# A minibinder against a Bacillota DUF4387 domain-containing protein

The binder covers a surface made mostly of β-strands on its target, a DUF4387 domain-containing protein from Bacillota. Hydrophobic and charged side chains share these strands, and an adjoining loop adds a glutamate and a cysteine.

Target sequence: MRLMDYAEVIRSKNASPFITTLDIFFSDGEKYQTVRDSEAITPQAIAELYKIPLEDVLGIWFVDECLGIKISFLKPVPSDDPTCADLYGAQQSSPLFELNID

Starting binder, 93 residues: PEHLLDRVAAGDKKASIEFIRFVLRFAKKHPENYEAYADSIRKEAKRRGISKRVRRKINKVLVSAAVFAPDLDEKEIEEFARFLYHKIILPNN

Predicted complex (target, then binder):
């Protein structure tokens, strides 16, 4: 099953001009625990999903208390590489929707 | 007027959201001092005789705020305070 099948809310926001934060919230503890315990959400997985260096993943916080996950990473910066422009205009939360949990 | 924590313990919705809003604003504005601030709230709730059940809920708010508040603007603080009220304070557990 995909992350979007478990999560109640998946959203992105600009924490600063250079940092994207992704928030994931769950409606119940079982769905939250399934995602947390699957180990599908890791710095390596985020780096691959967003096509960024591993060191640009600033943190992943699992907050059992509100059934929430916070992910922060450095935005891809504009460069001569056209693929950076594609990532810049793309869906900031959209890659998370189809992340395989199983 | 009644102390804010006593109103939270009594289940007052407006007071609970106001309490959470203050916690979120402090966590955002003063992150270096937040843990001392949170500890002072835990101690005050215990000193006031607030039940263990409610003190656990207060703690869940304090922990959640530490993680999420730094990246919230003022509108998002309002929305998240209501979210935490419904997720943590309102449930009967």
């Amino acid at each position: 099953m995909r992350l979007m099948d478990y999560a109640e809310v998946i959203r992105s926001k600009n924490a600063s001009p250079f940092i994207t934060t992704l928030d994931i919230f769950f409606s119940d503890g079982e769905k939250y625990q399934t995602v947390r315990d699957s180990e599908a959400i890791t710095p390596q997985a985020i780096a691959e999903l967003y096509k960024i260096p591993l060191e640009d993943v600033l943190g992943i916080w699992f907050v059992d208390e509100c059934l929430g996950i916070k992910i922060s990473f450095l935005k891809p910066v504009p460069s001569d590489d056209p693929t950076c422009a594609d990532l810049y205009g793309a869906q900031q939360s959209s890659p998370l929707f189809e992340l395989n949990i199983d | 007027p009644e102390h804010l924590l006593d109103r939270v313990a009594a289940g007052d919705k407006k007071a609970s959201i106001e309490f959470i809003r203050f916690v979120l604003r402090f966590a955002k504005k003063h992150p270096e001092n937040y843990e001392a601030y949170a500890d002072s709230i835990r101690k005050e709730a215990k000193r006031r005789g607030i039940s263990k059940r409610v003190r656990r809920k207060i703690n869940k708010v304090l922990v959640s705020a530490a993680v999420f508040a730094p990246d919230l603007d003022e509108k998002e603080i309002e929305e998240f305070a209501r979210f935490l009220y419904h997720k943590i304070i309102l449930p009967n557990n």

At the start, binder helix 4 meets the target through K60, V63, S64, V67, F68 and D71, and helix 5 through F80, F83 and K87. Each mutant carries one new substitution and is compared with the running best from which it is made. All structures and changes in binding described here are computed predictions, not measurements.

## Around target C66 and F25

The binder carrying S64I is predicted to fall far short of the running best, here the starting design, in binding the target. Binder S64, on helix 4, rests against the target's loop residue C66. The mutant cannot be placed reliably on the target, so its contacts are unknown, but a β-branched isoleucine may be too bulky for the space that serine fills.

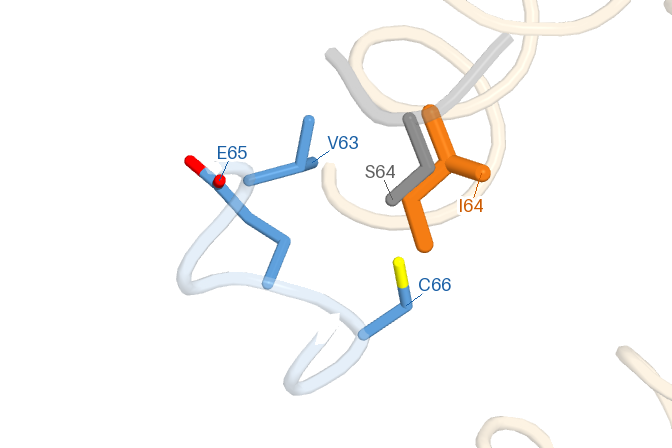
Binder substitution S64I near target V63, E65 and C66, with the old side chain in gray, the new one in orange and target residues in blue. Dashes in these pictures mark polar contacts in a single prediction; a bond that most other predictions lack is treated as absent in the text.

With F80H, predicted binding goes down. Binder F80, on helix 5, lies against target F25, pairing two aromatic side chains. Histidine is smaller and more polar, and probably suits this hydrophobic partner less well, although the mutant's position on the target is too uncertain to show it.

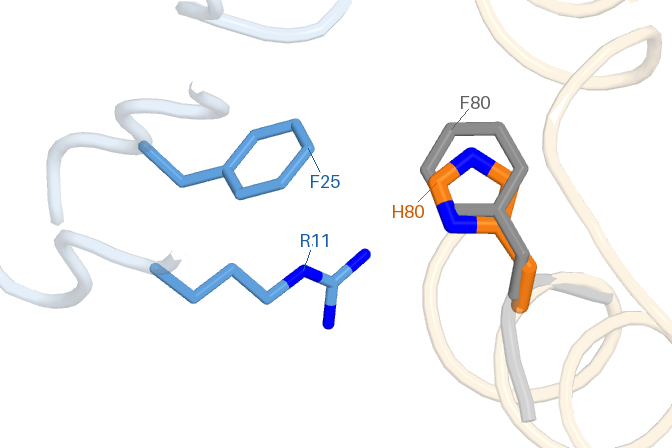
Binder substitution F80H with target R11 and F25.

Mutant S64H behaves in the predictions as a severely compromised binder. An imidazole ring replaces the small hydroxyl beside target C66, and no dependable bound arrangement emerges. As with isoleucine, crowding is a plausible cause. The starting design remains the running best.

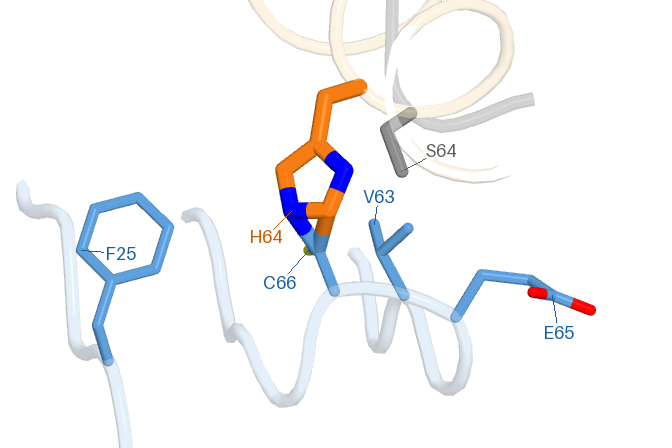
Binder substitution S64H with target F25, V63, E65 and C66.

Once K87R is made, the binder is expected to grip the target far more tightly than the running best does. The lysine, on helix 5, hydrogen-bonds to the backbone of target F26 and leans on target C66. Arginine keeps both interactions and adds a salt bridge with target E8 and a hydrogen bond to the backbone of C66. Its flat guanidinium group can donate hydrogen bonds in several directions, which likely lets it engage an acid and backbone carbonyls together. K87R is carried forward into the running best.

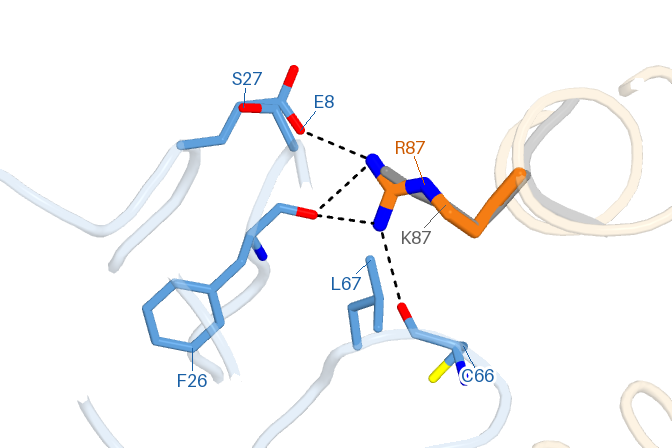
Binder substitution K87R with target E8, F26, S27, C66 and L67.

## The aromatic contacts on the strands

The thing to know about F80H, now made alongside R87, is that it greatly weakens the predicted interaction. Histidine still sits against target F25, as phenylalanine does. Since the partner is unchanged, the loss probably reflects the quality of the contact, with a polar ring burying less hydrophobic surface.

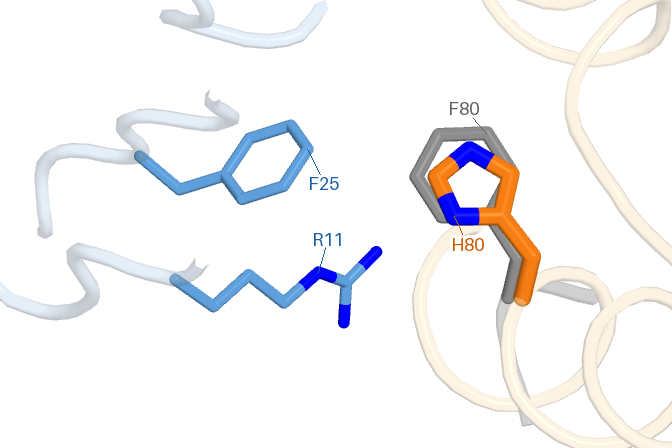
Binder substitution F80H in the R87 background, with target R11 and F25.

The binder carrying F68Q is predicted to underperform the running best by a wide margin. Binder F68 reaches from helix 4 into the middle of the site, touching target D23, F25, V63, C66, G68, I69 and K70. Target G68 has no side chain, which plausibly leaves a hollow for the ring. The glutamine mutant has no trustworthy placement, and a flexible polar amide is presumably a poor filler for such a space.

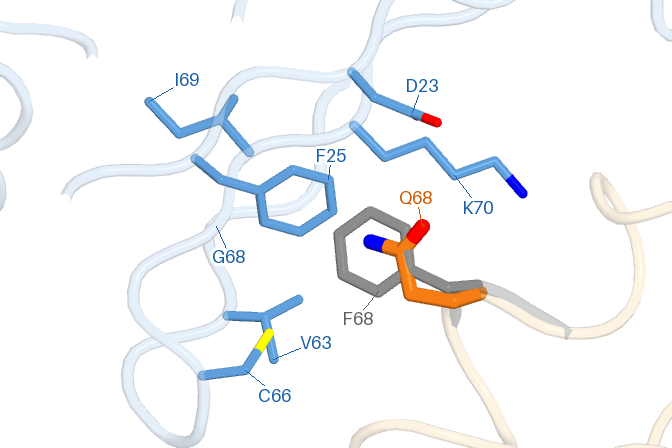
Binder substitution F68Q, overlaid on the earlier design's pose, with target D23, F25, V63, C66, G68, I69 and K70.

What happens to predicted binding with F80I is that it drops sharply. Isoleucine keeps the contact with target F25, and a salt bridge appears elsewhere between binder E79 and target R11, so the contacts alone do not explain the loss. Taken with histidine, the result suggests that position 80 needs a large, flat, nonpolar ring, and that hydrophobicity by itself is not enough.

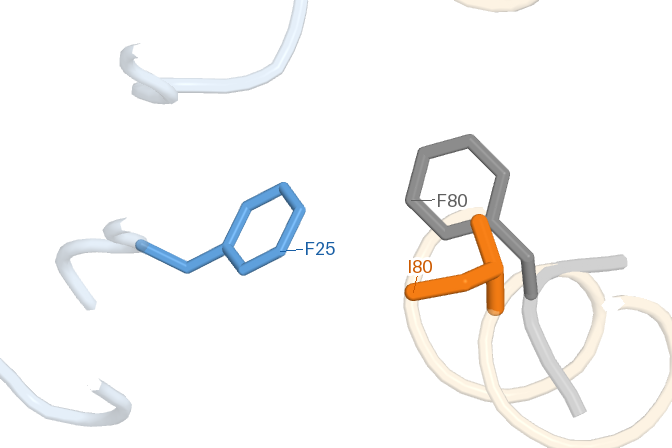
Binder substitution F80I with target F25.

## Target K13 and the face of helix 4

Mutant E76A is modelled as a weaker binder than the running best. Binder E76, on helix 5, forms a salt bridge with target K13, whereas alanine makes no lasting contact with the target. Losing the charge pair is the simplest explanation.

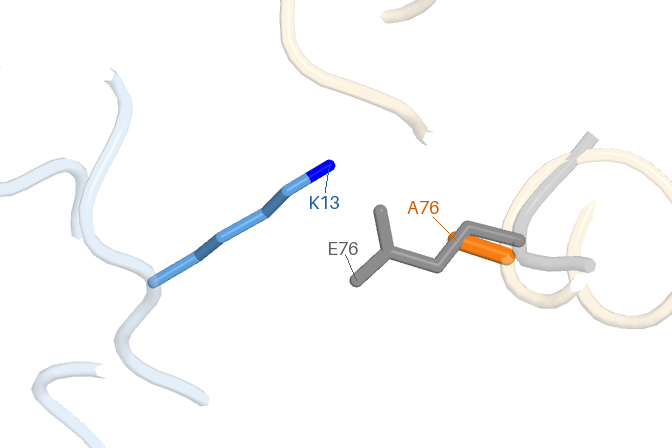
Binder substitution E76A with target K13.

With S64Q in place, the binder is expected to hold the target far more loosely than the running best does. Serine touches target C66, while the glutamine mutant cannot be positioned with any certainty. Glutamine is polar like serine but much longer, which points to size as the likely problem at this position.

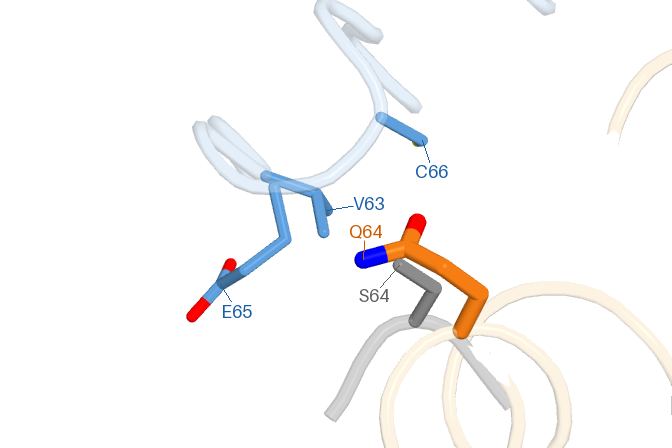
Binder substitution S64Q with target V63, E65 and C66.

The main point about V67W is that it weakens the computed interaction greatly. Binder V67, on helix 4, nestles against target W61, V63 and K70 and has a backbone hydrogen bond with K70. Tryptophan keeps that bond and the contacts with W61 and V63, but no longer packs against K70.

The effects also spread. Binder D71 loses its backbone hydrogen bond with target K13, and binder R87 gives up target E8 and F26, instead touching target S27 and bonding to its backbone. Binder E79 gains a salt bridge with target R11. The large indole seems to shift the binder enough to disturb distant polar contacts.

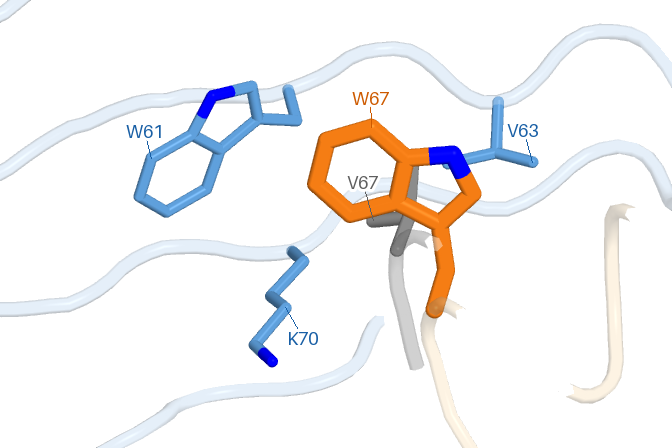
Binder substitution V67W with target W61, V63 and K70.

Carrying D71Y, the binder falls far behind the running best in predicted binding. Binder D71, on helix 4, makes a salt bridge with target K70, a backbone hydrogen bond with target K13 and a contact with target A15. Tyrosine retains only the A15 contact. A short acidic side chain appears to suit this spot near the target's lysines much better than a large neutral one.

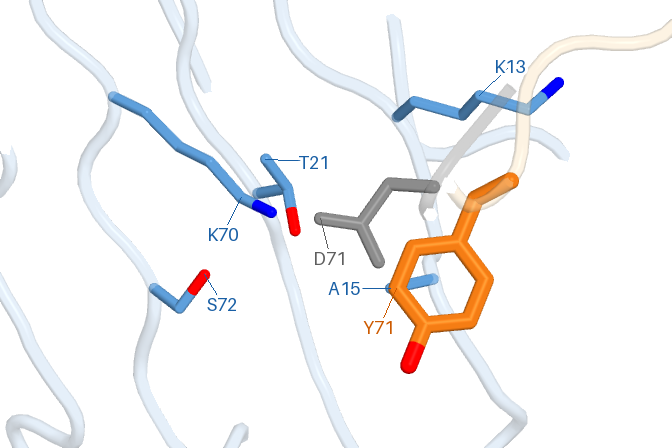
Binder substitution D71Y with target K13, A15, T21, K70 and S72.

## The edges by target K13, E65 and C66

With D73N, predicted binding stays about where it is. Binder D73 lies in the loop between helices 4 and 5 and only grazes target K13, and asparagine has no persistent target contact. This charge seems to contribute little, and the running best keeps its aspartate.

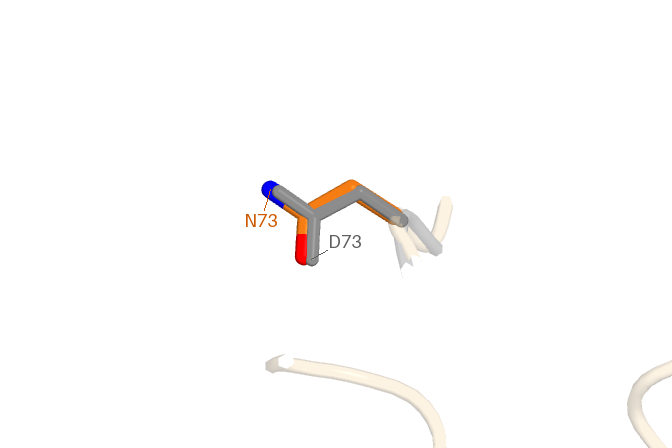
Binder substitution D73N, with no target residue near enough to be drawn.

Mutant L84T behaves as a much poorer binder in the predictions. Binder L84, on helix 5, makes only glancing contact with target C66, yet the threonine mutant has no reliable bound position. So slight a contact does not explain the loss. Leucine may help hold the binder's helices in place, a job for which the smaller, polar, β-branched threonine is less suited.

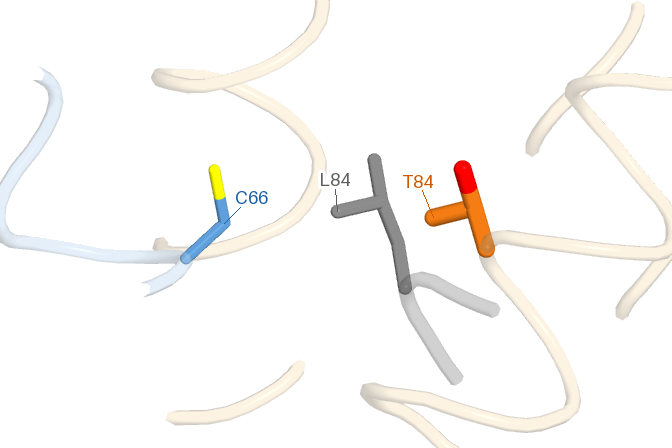
Binder substitution L84T with target C66.

Once V63L is made, the binder is expected to grip the target about as tightly as the running best does. Binder V63, on helix 4, lies against the target's loop residue E65, and leucine does the same. The extra carbon finds no new partner, and the substitution is not carried forward.

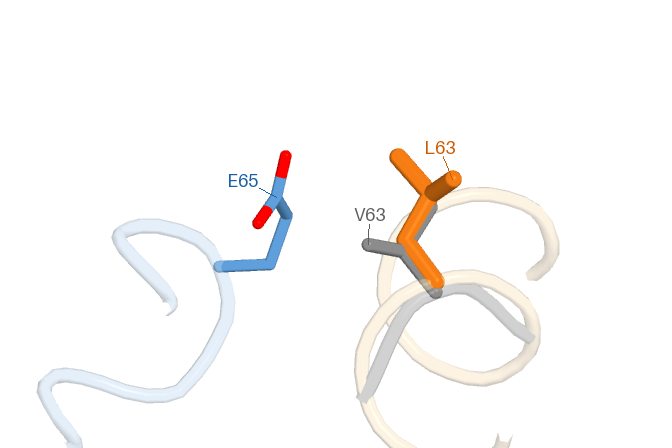
Binder substitution V63L with target E65.

The thing to note about L72T is that it weakens the predicted interaction. Binder L72, in the loop after helix 4, just brushes target K13, as does threonine, so the contacts leave the result unexplained. The shorter side chain may bury less surface or support the loop less well.

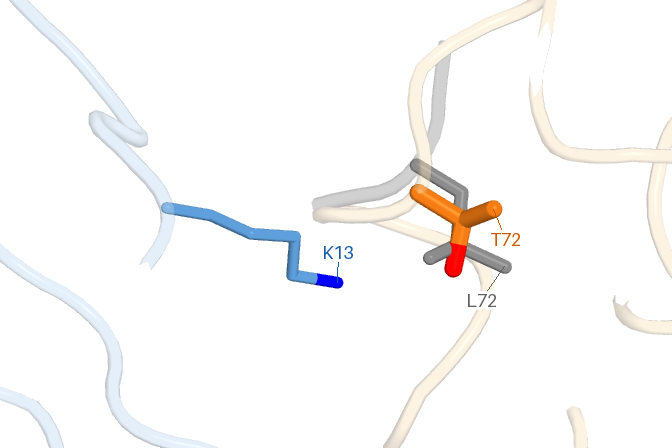
Binder substitution L72T with target K13.

The binder carrying S64F is predicted to bind far less well than the running best. Phenylalanine keeps the contact with target C66 and also reaches target F25, while target R11 gains a salt bridge with binder E76 and a contact with binder F80. However, binder F83 comes away from target F25, and binder R87 loses both its packing against target C66 and its hydrogen bond to that residue's backbone. The ring appears to make room for itself at the expense of better contacts, consistent with the other larger residues tried at position 64.

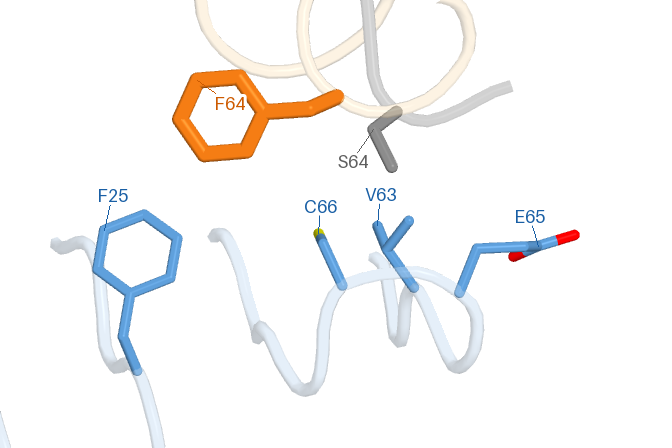
Binder substitution S64F with target F25, V63, E65 and C66.

What happens with V63I is that computed binding holds roughly steady. Isoleucine rests on target E65, just as valine and leucine do, so this binder position seems indifferent to small differences among aliphatic side chains. The running best keeps valine.

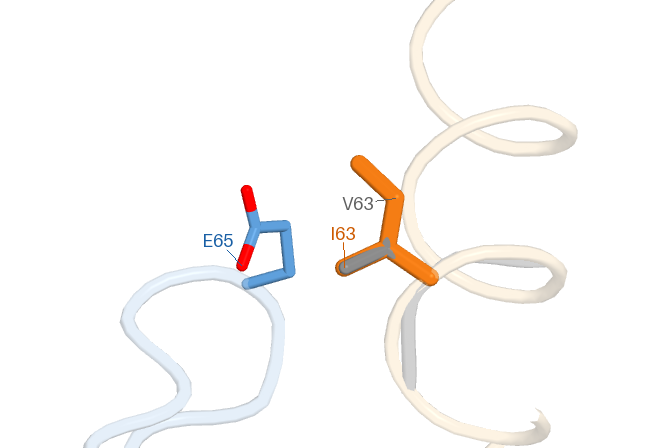
Binder substitution V63I with target E65.

Mutant L72Y is modelled as an improved binder. Where leucine only skims target K13, tyrosine packs against it and hydrogen-bonds to target R11 and D23. The ring offers a flat face to the lysine's carbon chain, and the hydroxyl can both donate and accept hydrogen bonds, which probably suits this patch of mixed charges. Threonine also has a hydroxyl but presumably lacks the reach. L72Y is carried forward.

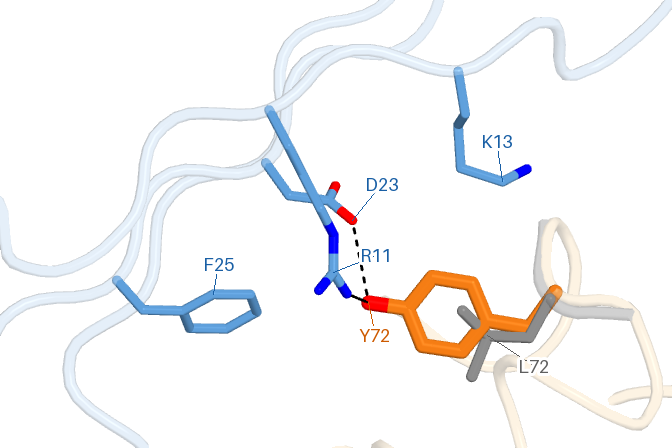
Binder substitution L72Y with target R11, K13, D23 and F25.

## The whole interface

The best design overall carries K87R and L72Y. It is predicted to bind far better than the starting design, and its interface is modelled with confidence.

Final binder sequence: PEHLLDRVAAGDKKASIEFIRFVLRFAKKHPENYEAYADSIRKEAKRRGISKRVRRKINKVLVSAAVFAPDYDEKEIEEFARFLYHRIILPNN

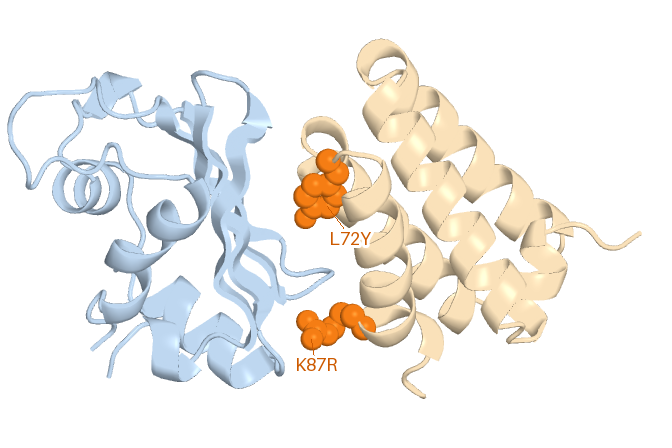
The final complex, with the target in pale blue, the binder in pale orange and the substituted side chains Y72 and R87 as orange spheres.

The predictions favor a closely fitted hydrophobic center on the target's strands. On the binder, this means phenylalanine at 68 over target G68 and its neighbors, phenylalanine at 80 against target F25, and a compact valine at 67 against target W61 and V63. Binder F83 also meets target F25, and binder K60 meets target E65, but neither is tested by substitution.

Around that center, the predictions favor polar side chains matched to the target's charges and backbone. Binder R87 reaches target E8 and the backbone of F26 and C66, and binder Y72 reaches target R11, K13 and D23. The binder's acids D71 and E76 pair with target K70 and K13, respectively. Binder position 63 accepts valine, leucine or isoleucine, and position 73 accepts aspartate or asparagine, with little predicted difference.

The predictions argue against enlarging binder S64, placing a bulky ring at 67, replacing the phenylalanines at 68 and 80, removing the acids at 71 and 76, or putting threonine at 72 or 84. They also suggest judging any new contact by what it displaces, since added bulk on helix 4 can cost interactions made by helix 5.